# Editing a nanobody against a bacterial RNA 2',3'-cyclic phosphodiesterase

Our target was the RNA 2',3'-cyclic phosphodiesterase of Pseudoalteromonas luteoviolacea.

Target sequence: MATRRLFFGIGLDEQATSTIQQWLSRSVAHHQPPTLARNWHITLAFLAQVDTPTTDALIEFAEQLKGAPFELQFSQSGYWAHNGIFYLPPAPSDALGSLAAPLRALSEQWQLYTNPYPYSPHITLFRNHKPTPQVRAPMTPFTLTVTKFHLYHSHSSQDGLHYTPIASFGLSA

Starting nanobody, numbered sequentially along the chain: DVQLQESGGGLVQAGGSLRLSCAASGSILGKLVAGWWRQAPGKEREFVARIIRGRSILLADSVKGRFTISIDSAENTLALQMNRLKPEDTAVYYCFAATPSEYWGQGTQVTVSS

Computed backbone of the complex, before any changes:
């Protein structure tokens, strides 16, 4: 069966994207281009290569999840030296954890992908950037309102990497 | 709520066959992730097989070529056909269904004698 590289994630809005782009341009010294802004997201659960019947089951499962919209606060950056990832973590959020947990658990339960590490939500801005980008001024804090999440297809075309939502799921109270 | 009930276990000689069945409450097995795990005495529960949407099948390496998993839509049951059984297949076999919650049956004993 044909498979696609899939993950569940939360996209950014235009204000969050613009805030990050302005901060990177004005206040962060870097040697490499950042990751593509069109692809900025917070991963909820990585699923790896997934066939069509499983994709349909994932969509049905996600449509049954319940949760209210919530907000994420971003004010700090982080860096993982071993792989050169420079990232933005949100402030801790019980709502985000509660959304991610069933999605991450189902990936192991369904024998798709097993992530051995605790959930560490973040927006990746650079990969393989060593030493860390130099932050010359703090970012302007911003809030991301999360009202939906997506099942993304990770694929490459002639113009680079794309994360394309193939299904979207609303959060409502 | 999903309720699961296994049947078909028993004693069989090595090389023999058994067919396990799992009945689910409601007609949802073809829309769920459903499968089988087993637990031998003194060991942790191990994965045997699962089927997603009645079509996407994964079998554990230890049972590939010997076991078959299927859904019988007419009977609304999940089946595990076990052929060429070995003593190391001796275990309690548990049916499961995975949604936002896990549902497990009570288990059925399979004993394979030499």
């Amino acid at each position: 069966m044909a498979t696609r590289r899939l993950f569940f994630g939360i996209g950014l809005d235009e204000q969050a994207t613009s805030t990050i782009q302005q901060w990177l341009s004005r206040s962060v010294a870097h040697h490499q281009p950042p990751t593509l802004a069109r692809n900025w997201h917070i991963t909820l659960a990585f699923l790896a290569q997934v066939d069509t019947p499983t994709t349909d089951a994932l969509i049905e499962f996600a449509e049954q999840l319940k949760g209210a919209p919530f907000e994420l606060q971003f004010s700090q950056s982080g860096y993982w030296a071993h792989n050169g990832i420079f990232y933005l973590p949100p402030a801790p959020s019980d709502a985000l954890g509660s959304l991610a947990a069933p999605l991450r658990a189902l990936s192991e339960q369904w024998q798709l992908y097993t992530n051995p590490y605790p959930y560490s939500p973040h927006i990746t801005l650079f990969r393989n950037h060593k030493p860390t980008p130099q932050v010359r001024a703090p970012m302007t804090p911003f809030t991301l309102t999360v009202t939906k999440f997506h099942l993304y297809h990770s694929h490459s075309s002639q113009d680079g990497l794309h994360y394309t939502p193939i299904a979207s799921f609303g959060l409502s109270a | 709520d999903v309720q699961l009930q296994e049947s078909g276990g028993g004693l069989v000689q090595a090389g023999g066959s058994l067919r396990l069945s799992c009945a689910a409450s409601g007609s949802i097995l073809g829309k769920l992730v459903a499968g089988w795990w087993r637990q031998a005495p003194g060991k942790e529960r191990e994965f045997v097989a699962r089927i997603i949407r009645g079509r996407s099948i994964l079998l554990a390496d230890s049972v590939k070529g010997r076991f078959t998993i299927s859904i019988d839509s007419a009977e609304n049951t999940l089946a595990l056909q076990m052929n060429r059984l070995k003593p190391e297949d001796t275990a309690v076999y548990y049916c499961f269904a995975a949604t936002p919650s896990e549902y497990w049956g009570q288990g059925t004993q399979v004993t394979v004698s030499s």

Every structure and binding outcome here was predicted by computer, and none was measured.

## I52T

We began in the nanobody's CDR2, where Ile52, replaced here by threonine, lay against the target's Thr54 and Trp110. The calculation disfavored the edit. The design could not be placed reliably on the target, but a smaller, more polar side chain probably made a poorer partner for the tryptophan ring. The starting nanobody remained the current lead.

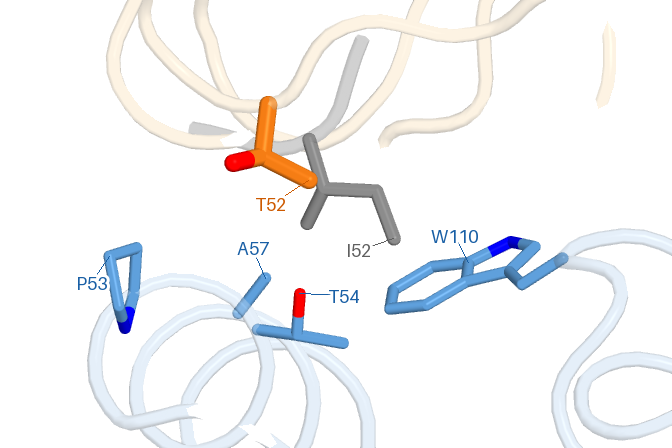
I52T near the target's Pro53, Thr54, Ala57 and Trp110, with the old side chain in gray, the new one in orange and target residues in blue. These views use one predicted model apiece and draw its polar contacts as dashes; the text counts only contacts that most of the models share.

## V33A

Next, alanine replaced Val33, a CDR1 residue that also touched the target's Trp110. This was computed to be favorable, and the design became the current lead. Ala33 still touched Trp110, so the contacts alone did not explain the gain; perhaps the smaller side chain gave the ring more room.

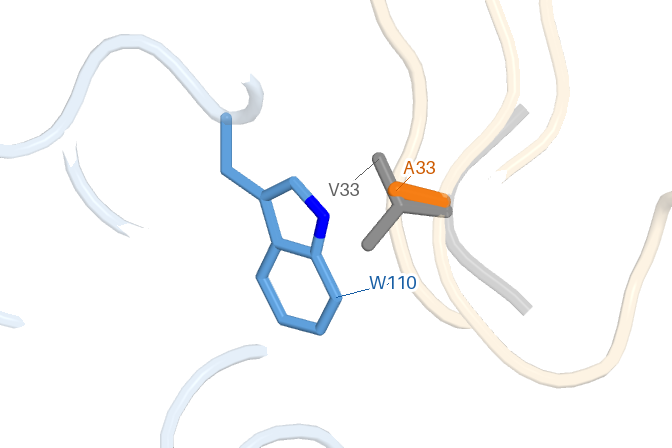
V33A beside the target's Trp110.

## L58Y

With Ala33 in place, tyrosine replaced Leu58, which sat in CDR2 against the target's Gln111. The edit was strongly disfavored by the calculation and was dropped. No dependable binding geometry emerged, so we can only infer that this particular interface did not readily accommodate the larger ring.

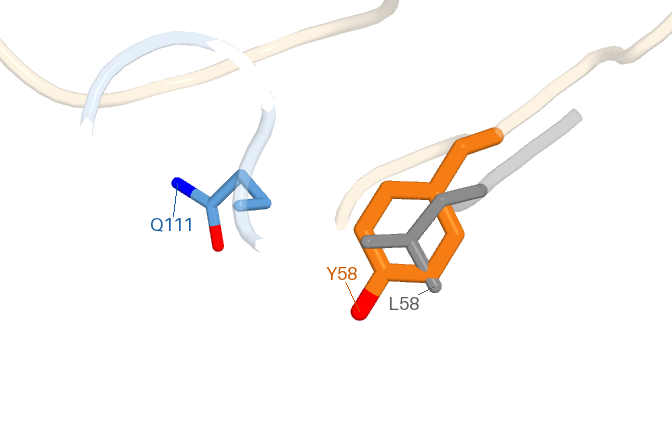
L58Y beside the target's Gln111.

## I52W

Back at Ile52, the neighbor of the target's Thr54 and Trp110, the replacement was tryptophan. This was expected to reduce affinity sharply, and isoleucine stayed. The modelled complex was uncertain, though a bulky indole may have crowded the site. Taken with threonine, the result suggested a preference for a medium-sized hydrophobic residue.

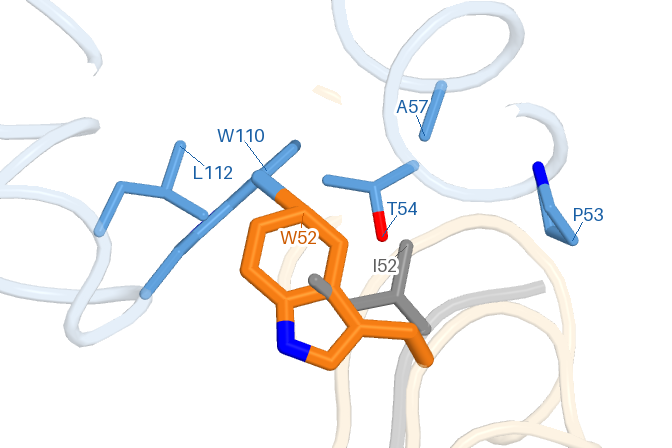
I52W among the target's Pro53, Thr54, Ala57, Trp110 and Leu112.

## L58T

What about threonine in place of Leu58, next to the target's Gln111? It was computed to be highly unfavorable, and the current lead was unchanged. There were no trustworthy contacts to inspect, but the short side chain may have lacked the reach to meet the target.

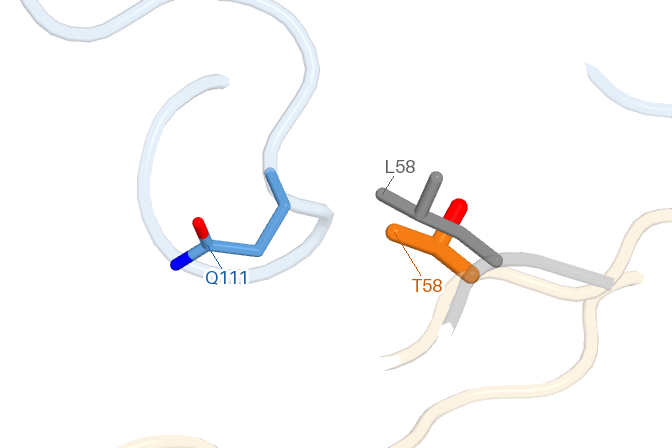
L58T beside the target's Gln111.

## S56T

Ser56, in CDR2, was hydrogen-bonded to the target's Asp51 and Thr54 and touched Pro53. Changing it to threonine was strongly disfavored by the calculation, so serine was kept. The design had no well-defined placement. Threonine preserves the hydroxyl, but its extra methyl group may have crowded this spot or turned the hydroxyl away.

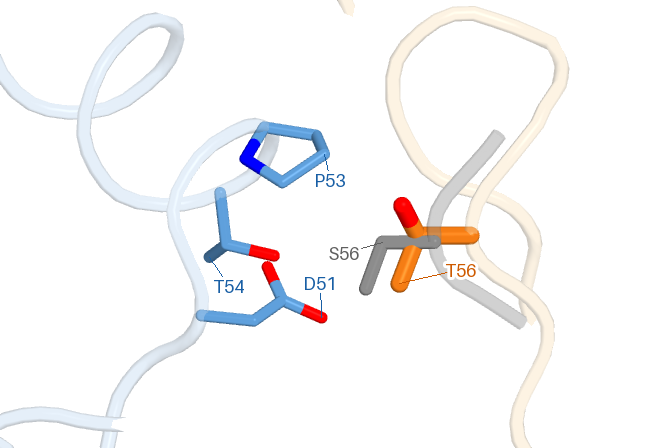
S56T near the target's Asp51, Pro53 and Thr54.

## R50Y

Also in CDR2, tyrosine replaced Arg50, which formed a hydrogen bond to the backbone of the target's Trp110. A large drop in affinity was expected, and the edit was discarded. The predicted arrangement was unreliable. Arginine carries its hydrogen-bond donors on a long, flexible chain, and a rigid tyrosine probably could not reproduce that geometry.

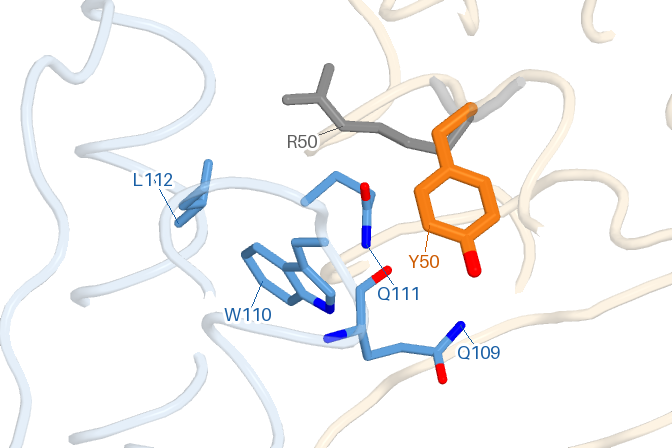
R50Y laid onto the earlier design's pose, near the target's Gln109, Trp110, Gln111 and Leu112.

## E102L

Now to CDR3, where leucine replaced Glu102, a residue that touched and hydrogen-bonded to the target's Gln109. The calculation favored this edit, making the design the current lead.

Leu102 kept contact with Gln109 and also met the target's Phe61, Ala105 and Leu106. That hydrophobic patch, formed by helices, likely suited leucine better than a charged carboxylate.

Other nanobody residues adjusted too. Leu32 gained contact with Phe61, while the framework's Trp37 touched Glu108 and formed a hydrogen bond to the Gln109 backbone. Ser56 lost its hydrogen bond to Thr54.

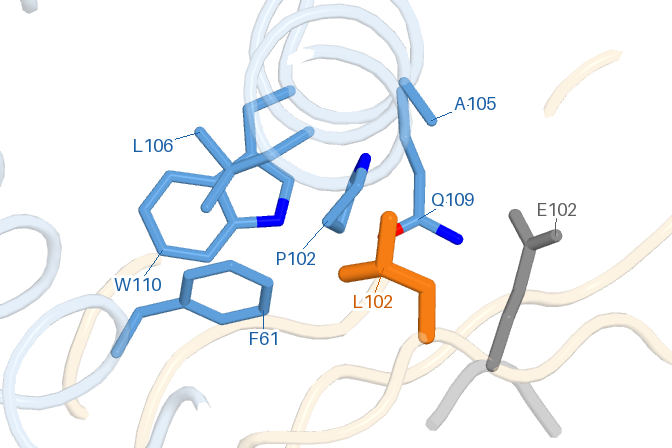
E102L among the target's Phe61, Pro102, Ala105, Leu106, Gln109 and Trp110.

## L58Y with Leu102 present

Tyrosine replaced Leu58 again, this time in the design carrying both Ala33 and Leu102, where Leu58 only grazed the target's Gln111. The edit was expected to enhance affinity greatly, and this design took over as the current lead.

Tyr58 rested against the target's Asp51 and hydrogen-bonded to both Asp51 and Thr54, which leucine's side chain cannot do. Meanwhile, the nanobody's Trp37 traded its contact with Glu108 for one with Gln111.

Notice that the two L58Y designs differed only at position 102. Leu102 may have settled the nanobody so that the tyrosine could reach these polar partners. An edit's predicted value can depend on the rest of the interface.

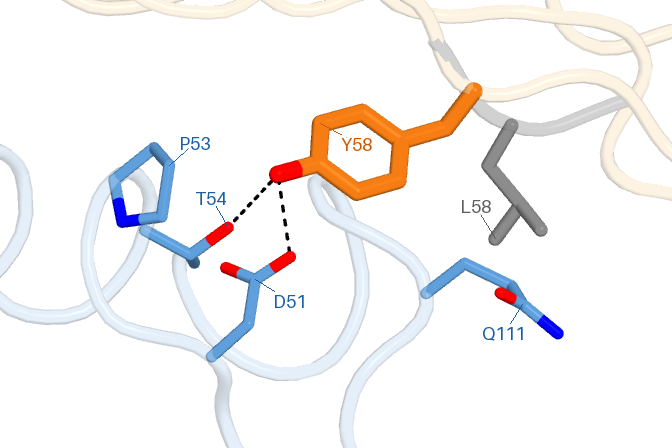
L58Y near the target's Asp51, Pro53, Thr54 and Gln111.

## L102A

Alanine then replaced the nanobody's Leu102, which contacted the target's Phe61, Ala105, Leu106 and Gln109. This was computed to be very unfavorable, and leucine stayed. The complex could not be modelled with confidence. A lone methyl group probably left the patch uncovered, suggesting that leucine had contributed more than the removal of a charge.

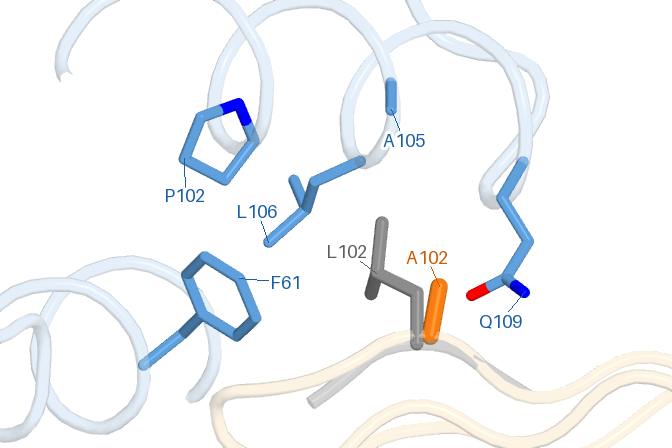
L102A laid onto the earlier design's pose, near the target's Phe61, Pro102, Ala105, Leu106 and Gln109.

## Y58W

Here tryptophan replaced the nanobody's Tyr58, the hydrogen-bond partner of the target's Asp51 and Thr54. The calculation disfavored the swap, and tyrosine was retained. Trp58 merely brushed those residues, without the hydrogen bonds. An aromatic ring alone seemed insufficient, pointing to a role for tyrosine's hydroxyl.

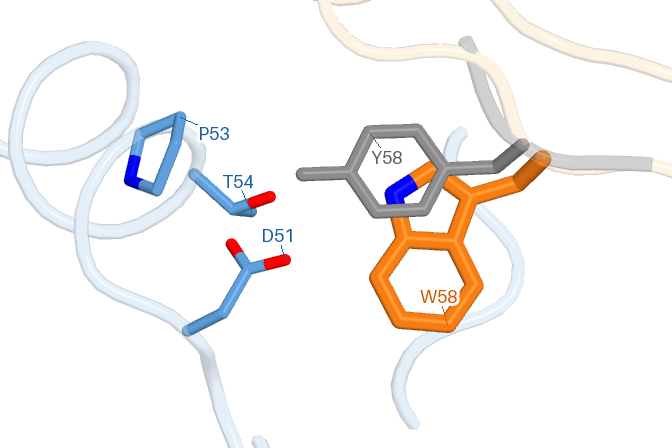
Y58W near the target's Asp51, Pro53 and Thr54.

## F96L

Phe96, at the base of CDR3, lay against the target's Gln109. Changing it to leucine was expected to reduce affinity substantially, so the current lead stood. No credible placement was found. The flat ring may have supported Gln109, or the nanobody's own loop, in a way leucine could not.

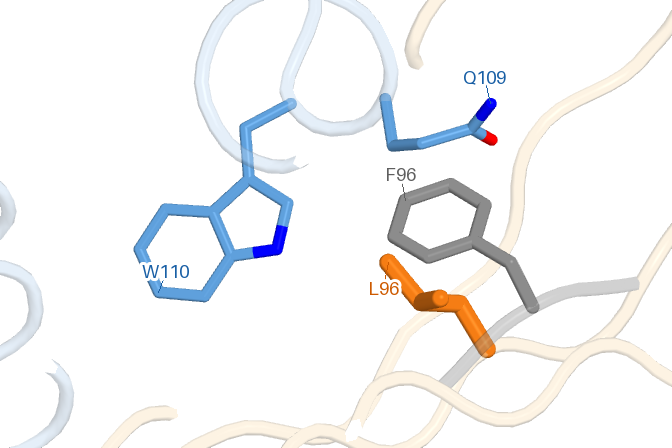
F96L near the target's Gln109 and Trp110.

## L102I

Isoleucine, an isomer of leucine, replaced Leu102 against the target's Phe61, Ala105, Leu106 and Gln109. The edit was computed to be unfavorable and was not kept. Ile102 still met Phe61, Ala105 and Leu106 and picked up the target's Pro102, but it no longer touched Gln109. The nanobody's Leu32 also lost contact with Trp110. Branching closer to the backbone probably altered the fit, so shape appeared to matter alongside hydrophobicity.

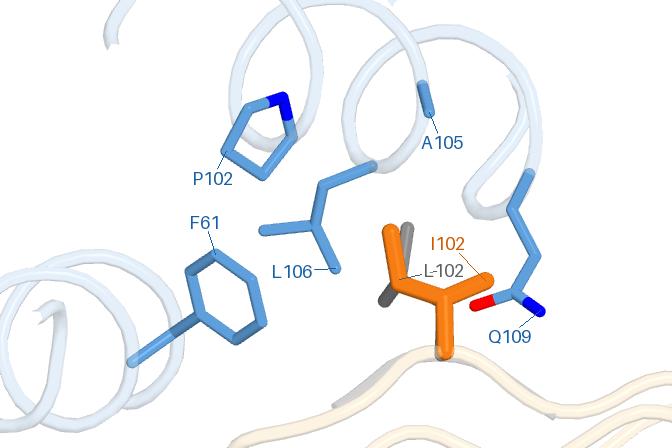
L102I among the target's Phe61, Pro102, Ala105, Leu106 and Gln109.

## L32A

In CDR1, alanine replaced Leu32, which nestled against the target's Glu60, Phe61 and Trp110. The calculation strongly disfavored this, and leucine remained. The design's position on the target was uncertain, but alanine was probably too short to span the aromatic rings.

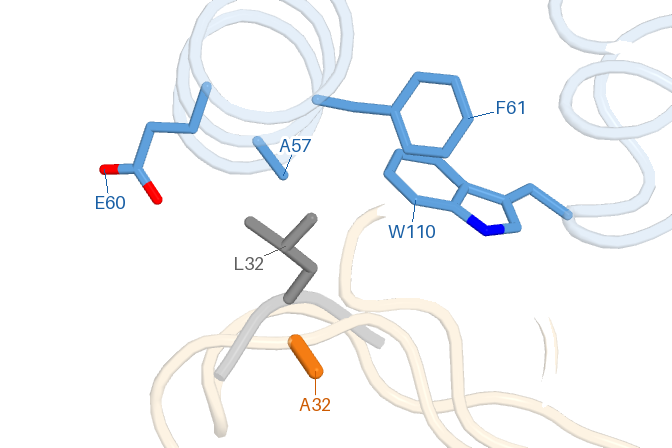
L32A near the target's Ala57, Glu60, Phe61 and Trp110.

## L32S

Serine was also tried in place of Leu32, beside the same target residues, Glu60, Phe61 and Trp110. It was computed to be highly unfavorable, leaving the current lead intact. Again there was no reliable complex to examine. A hydroxyl could in principle pair with Glu60, but like alanine, serine lacked the hydrophobic bulk that this site seemed to need.

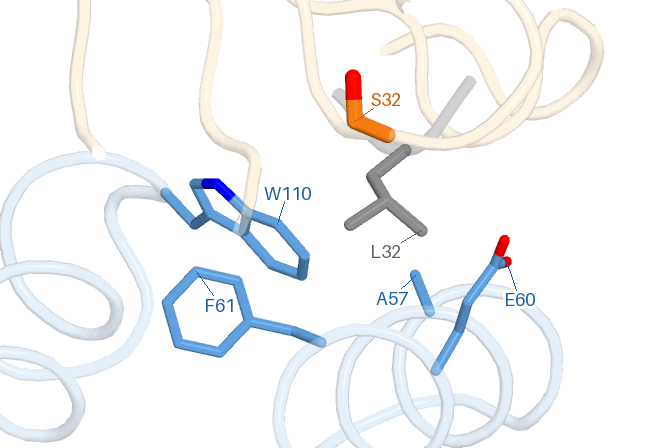
L32S near the target's Ala57, Glu60, Phe61 and Trp110.

## The resulting design and what the target wants

The best design overall carried V33A, E102L and L58Y. It was expected to have much higher affinity than the starting nanobody, and its interface was predicted with confidence.

Its sequence: DVQLQESGGGLVQAGGSLRLSCAASGSILGKLAAGWWRQAPGKEREFVARIIRGRSIYLADSVKGRFTISIDSAENTLALQMNRLKPEDTAVYYCFAATPSLYWGQGTQVTVSS

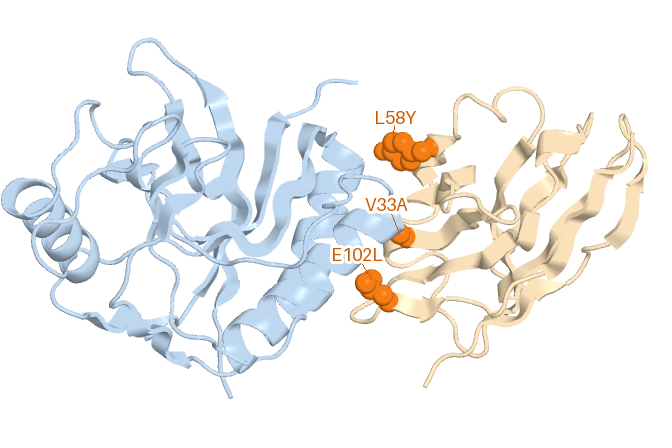
The whole final complex, with the target in pale blue, the nanobody in pale orange and the side chains that differ from the start as orange spheres.

So what did the predictions favor? Around the target's Trp110, they favored closely fitted nonpolar side chains on the nanobody: leucine at 32, a small alanine at 33 and isoleucine at 52, with Arg50 bonding to the target's backbone. On the patch of Phe61, Ala105 and Leu106, they favored leucine at 102, and beside Gln109, phenylalanine at 96.

At the target's polar Asp51 and Thr54, they favored tyrosine at 58, but only with Leu102 present, and nearby they preferred serine to threonine at 56. The nanobody's Arg53 salt bridge to Glu60 and its Trp37 hydrogen bond to Gln109 also featured in the modelled interface, though neither residue was edited.

The predictions argued against shrinking Leu32 or Leu102, placing a carboxylate at 102, or introducing bulky rings at 50 or 52. Even conservative swaps at 56 and 102 were disfavored, so this target appeared to want the right shape as much as the right chemistry.